An exposed leucine, flanked on its helix by glutamates, marks this site on a DUF2249 domain-containing protein from Pseudomonadota. The binder is a 120-residue nanobody (VHH). All structures and binding outcomes here are computed, and none comes from an experiment.

Target sequence: MKSDLTLDVCGLEPPEPLERVLEALSHLQQDQRLRMLIDREPRPLYRILVANDYLYSVDARPDYLYEITIWHKT

Starting nanobody: QVQLVESGGGLVQAGGSLRLSCAASGSIRSILMMGWYRQAPGKQREVVATSIGTDYIAYADSVKGRFTISRDNDKNTVDLQMNNLKPEDTADYYCRAIVALSRHRAGDYWGQGTQVTVSS

Computed backbone of the complex, before any changes:
Amino acid sequence: MKSDLTLDVCGLEPPEPLERVLEALSHLQQDQRLRMLIDREPRPLYRILVANDYLYSVDARPDYLYEITIWHKT
Amino acid sequence: QVQLVESGGGLVQAGGSLRLSCAASGSIRSILMMGWYRQAPGKQREVVATSIGTDYIAYADSVKGRFTISRDNDKNTVDLQMNNLKPEDTADYYCRAIVALSRHRAGDYWGQGTQVTVSS
Repeated sequence: MKSDLTLDVCGLEPPEPLERVLEALSHLQQDQRLRMLIDREPRPLYRILVANDYLYSVDARPDYLYEITIWHKT
Repeated sequence: QVQLVESGGGLVQAGGSLRLSCAASGSIRSILMMGWYRQAPGKQREVVATSIGTDYIAYADSVKGRFTISRDNDKNTVDLQMNNLKPEDTADYYCRAIVALSRHRAGDYWGQGTQVTVSS
């Protein structure tokens, strides 16, 4: 089992967070998860993920953070 | 495999216009993102404009109002209309695409670049 990929895009200006996560997904293995930390909810990302056979979960934190975990749909 | 081919670069006077085009060829399931980047001599490559997903478009502040990105998913092309060009827009312009290759694979591809020179 491979370890998760992690991506911290807090403090980055749009569109850089979206570009970074899509770049990371181009390297994501089938048995891996990408864990992304971001300081705003990336709503445009969810449509892209669903349309391209990814699954995701969102952990909205009270400290203005979102941790989003992304993996390939089986 | 996927290849990106840019066209439309050249020499233009300040205040003029150019249209760059980029075509992606190969086996592509879907396009996650296409965009334009540029690199001037002695400078780091910077984002110019990106089209992400179906309707998300972003521009660098330096080109807002002057440049327009458009994408055609049927032809797998992305264009950059550049109006009111300035000498500081002189750079090599590169096309980029992040695409789904299969249900479980994605890829990140770059074109060879096309030179834009804006003379005063």

Numbering runs sequentially along each chain, without an antibody scheme, and changes are always in the binder. That target leucine is Leu22, initially covered by the binder's Leu32 and Ile98. CDR2 lies over target Pro15, Leu18 and Pro44, while CDR1 and CDR3 both reach target Asp53.

The first candidate combines M33L in CDR1, I52F in CDR2 and R105Y in CDR3, and is a better predicted binder than the start. Where Ile52 rests only on target Leu18, the phenylalanine spans Pro15, Leu18, Glu19 and Leu22. Binder Leu33 sits more closely against target Glu19 and Leu22 than the methionine, and framework Tyr37 also meets that glutamate. Position 105 only grazes target His72 either way. A broad ring covering exposed hydrocarbon is a plausible source of the gain, though it isn't tested alone. All three changes enter the running best.

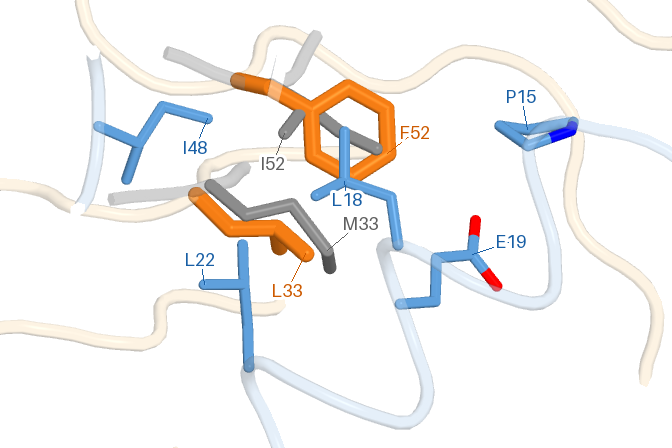
I52F and M33L beside target Pro15, Leu18, Glu19 and Leu22, with old side chains gray, new ones orange and target residues blue. Only one of the repeated predictions is pictured each time, with dashes for its possible hydrogen bonds; the discussion ignores those that don't recur across predictions.

L32V, G53M and G107T, one in each CDR, are predicted to destabilize the complex severely. In the running best, Leu32 nestles among target Leu22, Ile48 and Asn52, while Gly53 and Gly107 brush target Ile48 and Ser26, respectively. The candidate has no reliable docked arrangement, so I can only infer that valine reaches too little or that the glycine sites have no room for side chains.

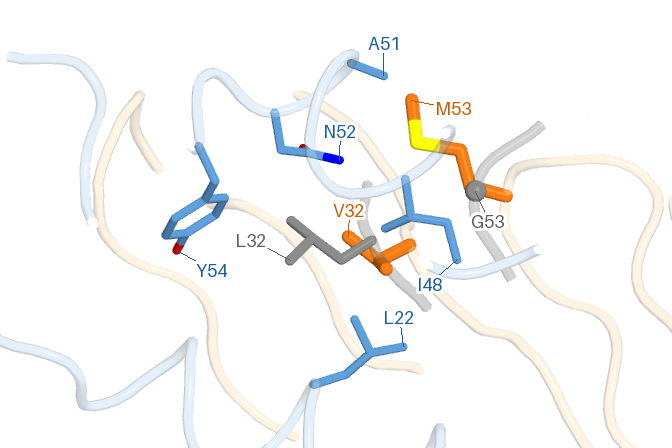
L32V and G53M near target Leu22, Ile48 and Asn52.

With Y56W in CDR2 and I98Y and G107Q in CDR3, the modelled interaction gets much weaker. Binder Tyr56 normally lies against target Leu18 and Pro44, and Ile98 against target Leu22 and Glu23. Every replacement is larger, so crowding is possible, but the placement is too uncertain to read new contacts.

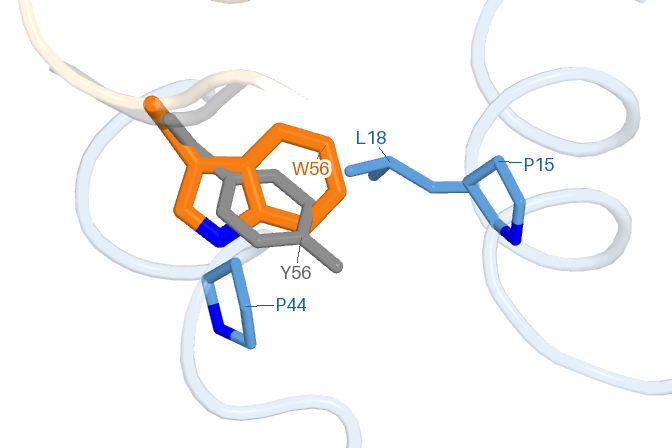
Y56W laid onto the earlier design's pose, by target Pro15, Leu18 and Pro44.

Pairing L33Y with G107R gives a far poorer predicted binder, again without a trustworthy pose. A rigid tyrosine may not fit where the leucine meets target Glu19 and Leu22. Alternatively, CDR3 may need the backbone freedom of Gly107, which the previous two candidates also replace.

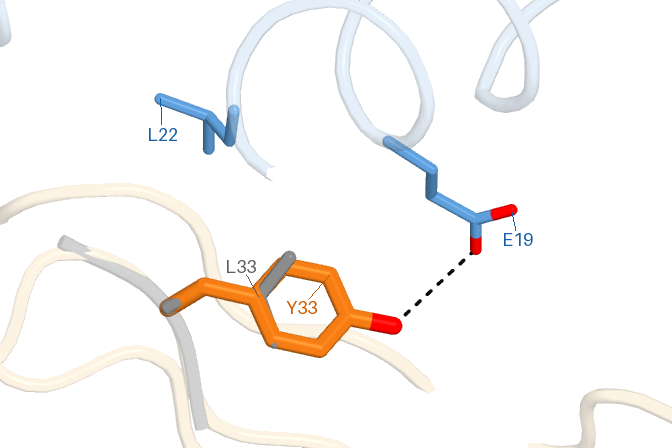
L33Y next to target Glu19 and Leu22.

F52V with D108N in CDR3 is predicted to be very damaging. Valine keeps only target Leu18 from the patch the phenylalanine covers, and binder Thr50 loses its hydrogen bond to target Glu19. Asparagine removes a negative charge near target Glu23, which ought to ease repulsion, so I suspect the missing ring is the costlier change.

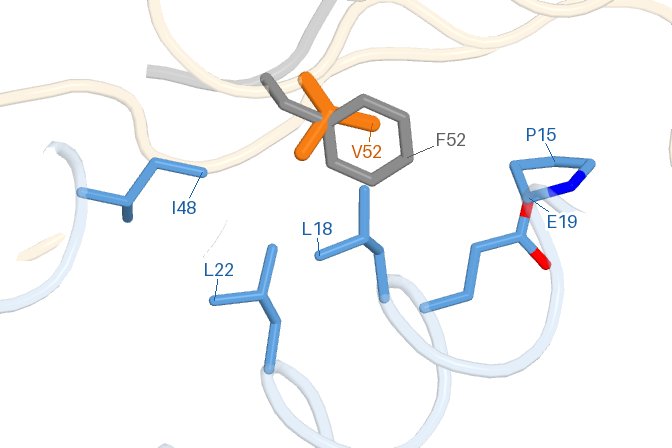
F52V among target Pro15, Leu18, Glu19 and Leu22.

The candidate carrying T50I in CDR2 and D108E is inferior by the score. Isoleucine trades the threonine's hydrogen bond to target Glu19 for simple packing, and binder Glu108 still puts an acid beside target Glu23. A salt bridge appears between binder Arg96 and target Glu19, evidently without making up the difference.

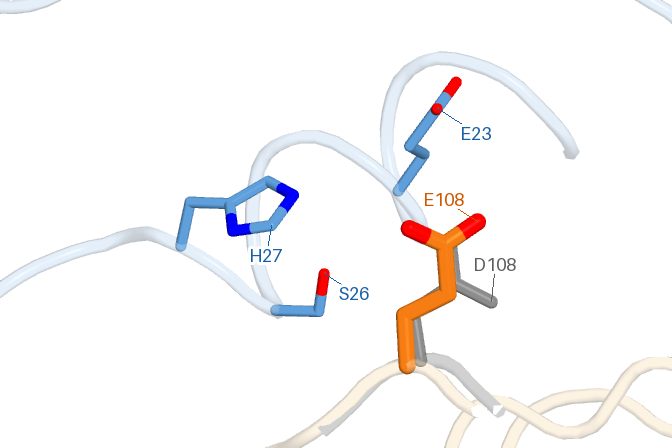
D108E near target Glu23, Ser26 and His27.

In CDR1, R29Y and S30F together make the modelled interaction far weaker. They remove the arginine's salt bridge to target Asp53 and replace the serine that hydrogen-bonds to target Asn52. No dependable structure emerges, but two bulky aromatics seem a poor match for this polar edge.

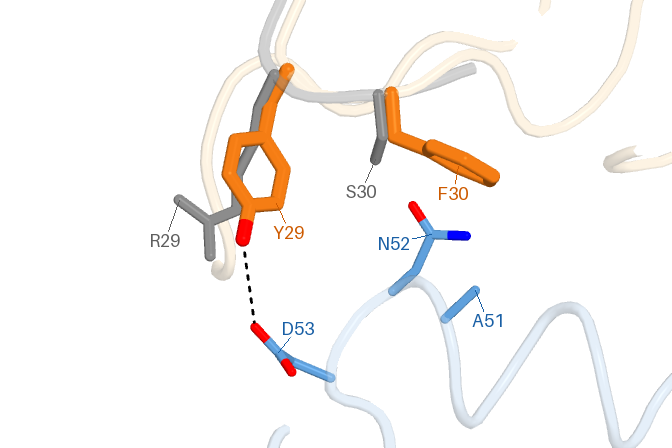
R29Y and S30F beside target Ala51, Asn52 and Asp53.

L33M, restoring the original methionine, and A58Y in CDR2 are predicted to stabilize the complex. Alanine touches only target Pro15, whereas tyrosine covers both Pro14 and Pro15, and framework Val47 joins in against Pro15. Aromatic faces sit well on proline rings, which may explain the gain. It comes despite Met33 easing off target Glu19, Thr50 losing its hydrogen bond there, and binder Ile98 leaving target Glu23. This becomes the running best.

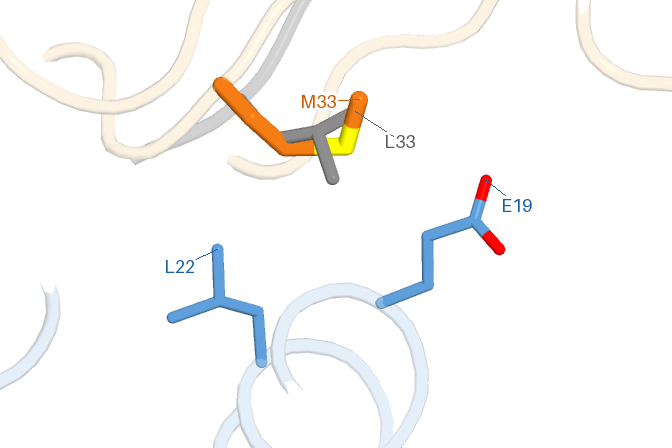
L33M beside target Glu19 and Leu22.

Y58G plus G107K is far inferior by the score. Glycine strips away the ring covering the two target prolines, while lysine puts a long charged chain at a position close to target Ser26. The nanobody can't be placed with confidence, and either change could be responsible.

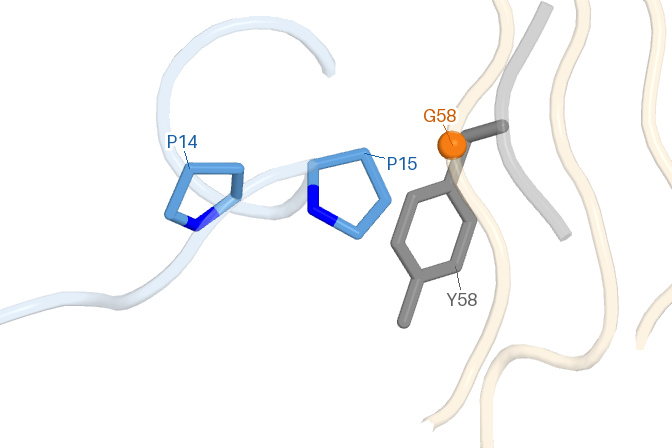
Y58G by target Pro14 and Pro15.

Changing two CDR2 tyrosines, Y56E and Y58I, is predicted to destabilize the complex greatly. Isoleucine still reaches both target prolines, and binder Ile98 regains target Glu23, but the new glutamate keeps only target Pro44 and loses Leu18. The likely problem is a charge replacing a ring on a nonpolar surface, although isoleucine may contribute.

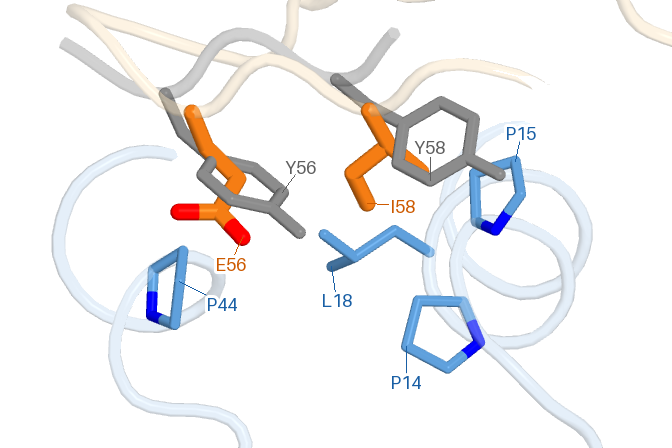
Y56E and Y58I with target Pro14, Pro15, Leu18 and Pro44.

F52R, G53A and Y56H, all in CDR2, yield a much poorer predicted binder. The two rings that share target Leu18 give way to more polar groups, and a methyl is added near target Ile48. Lost hydrophobic cover is a reasonable guess, with no credible pose to check it against.

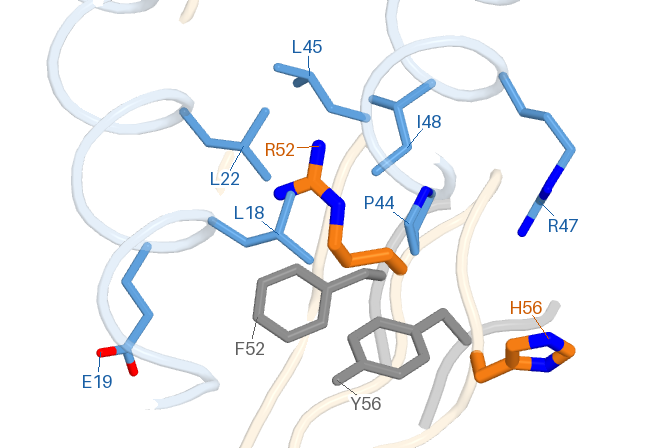
F52R and Y56H laid onto the earlier design's pose, near target Leu18, Glu19, Leu22 and Pro44.

L32T on its own is predicted to be highly damaging. Threonine still touches target Leu22 and Asn52, even hydrogen-bonding to the latter, but no longer reaches Ile48. Binder Arg29 and Ser30 lose their links to target Asp53 and Asn52, and Phe52 exchanges target Glu19 for Ile48. New contacts from binder Ala100 and Leu101 don't compensate. My reading is that leucine's nonpolar bulk seats CDR1 so that its neighbours can make their polar contacts.

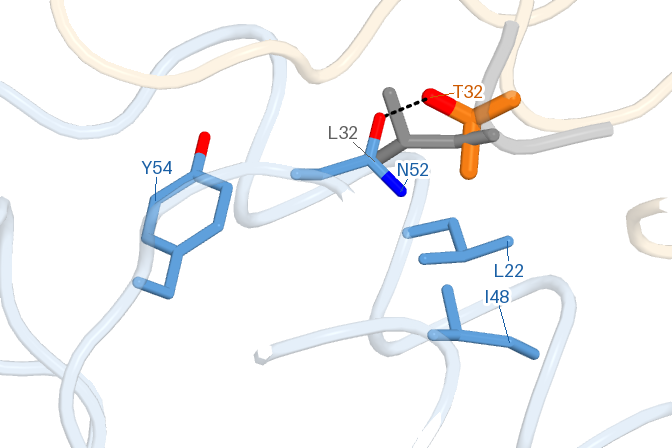
L32T among target Leu22, Ile48, Asn52 and Tyr54.

The combination of R29Y, Y58A and, in CDR3, A100K is predicted to be tolerated, coming out about level with the running best. Tyr29 turns the salt bridge with target Asp53 into a hydrogen bond, and Ala58 gives up target Pro14. Where Ala100 hardly meets target Asn52, lysine bonds to that residue's backbone and lies against target Tyr54. Gains and losses may be cancelling, and the candidate isn't carried forward.

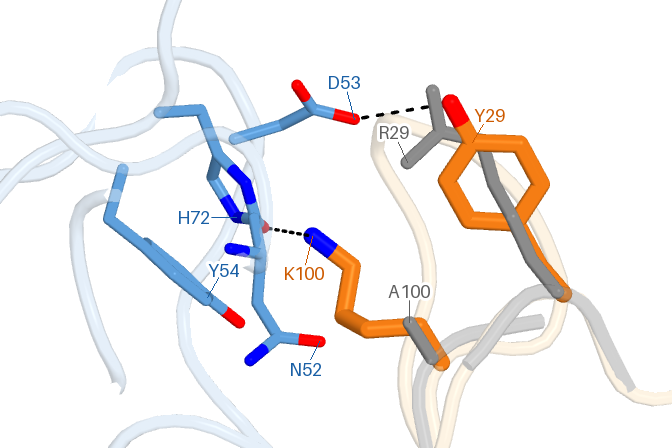
A100K and R29Y near target Asn52, Asp53 and Tyr54.

A100K alone is predicted to be advantageous, and joins the running best. The lysine lies along target Asn52 and Tyr54 and hydrogen-bonds to the tyrosine, a job suited to a long hydrocarbon stem with a polar tip. This suggests that R29Y and Y58A together offset its benefit in the previous candidate. Binder Leu32 loses target Ile48 here too, so that contact alone is unlikely to explain the L32T result.

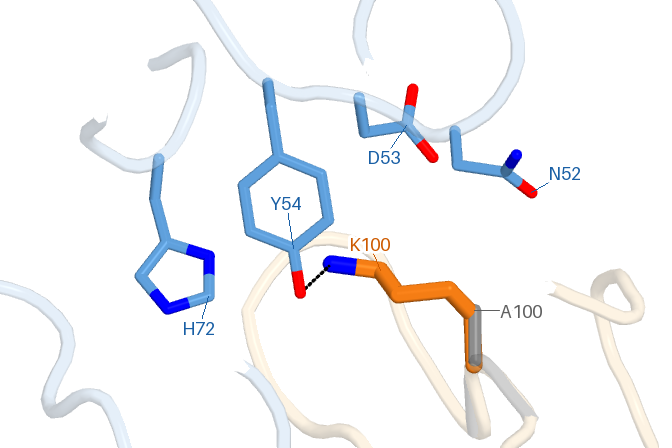
A100K with target Asn52, Asp53, Tyr54 and His72.

With Y58I and, at the base of CDR3, R96H, the modelled interaction gets weaker. This time isoleucine holds only target Pro15. The arginine lightly touches target Glu19 and Glu23, while histidine makes no lasting contact. Reduced proline cover and the loss of positive charge near two acids could both matter.

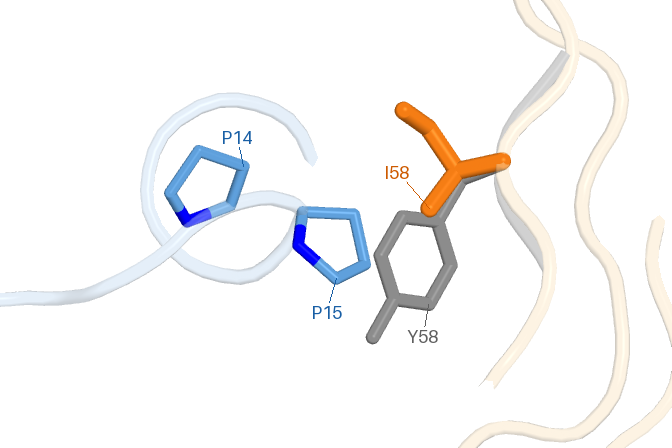
Y58I beside target Pro14 and Pro15.

L32Y together with R103Y in CDR3 makes a poorer predicted binder. Tyr32 keeps target Leu22 and Asn52 and adds packing and a hydrogen bond with target Tyr54, but binder Lys100 loses those same interactions and bonds to the target Asn52 backbone instead. Tyr103, like the arginine, hydrogen-bonds to target Thr74, and it also leans on Asp53. The ring at 32 may simply displace the lysine, though the lost charge at 103 can't be excluded.

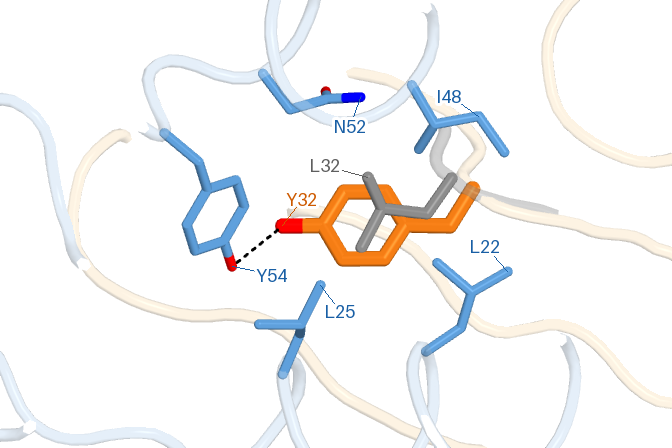
L32Y among target Leu22, Leu25, Ile48, Asn52 and Tyr54.

The overall best is the candidate that adds A100K alone. It differs from the start by I52F, A58Y, A100K and R105Y, and is a far better predicted binder, with a confidently modelled interface.

Final sequence: QVQLVESGGGLVQAGGSLRLSCAASGSIRSILMMGWYRQAPGKQREVVATSFGTDYIYYADSVKGRFTISRDNDKNTVDLQMNNLKPEDTADYYCRAIVKLSRHYAGDYWGQGTQVTVSS

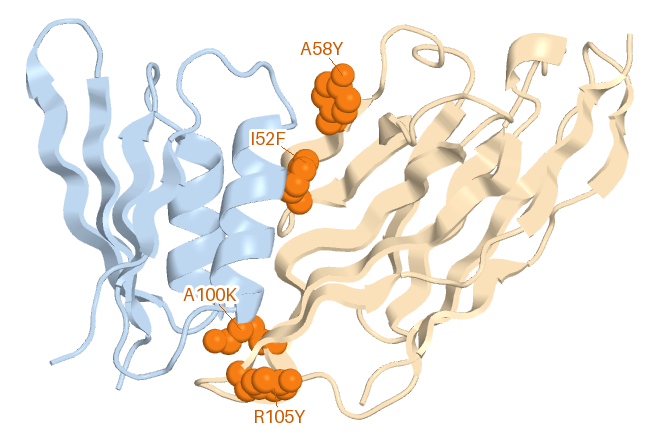
The whole final complex, with the target pale blue, the binder pale orange and side chains that differ from the start as orange spheres.

For this target, the predictions favor aromatic cover from CDR2: Phe52 across target Pro15, Leu18, Glu19 and Leu22, Tyr56 on target Leu18 and Pro44, and Tyr58 on the target's Pro14 and Pro15. Nonpolar binder residues Leu32, Met33 and Ile98 surround target Leu22. The rim calls for polar partners, with binder Arg29 at target Asp53, Ser30 at target Asn52, Asp55 at target Arg47 and Lys100 at target Tyr54. Only the preferences for Leu32 and Lys100 rest on single changes, and binder Tyr105 may be just a passenger.

The predictions argue against shrinking the CDR2 rings or swapping them for charged groups, replacing Leu32, and putting aromatics at binder positions 29 and 30 together. They also favor leaving binder Gly53 and Gly107 alone, since every candidate that replaces either fares far worse, although always in company with other changes.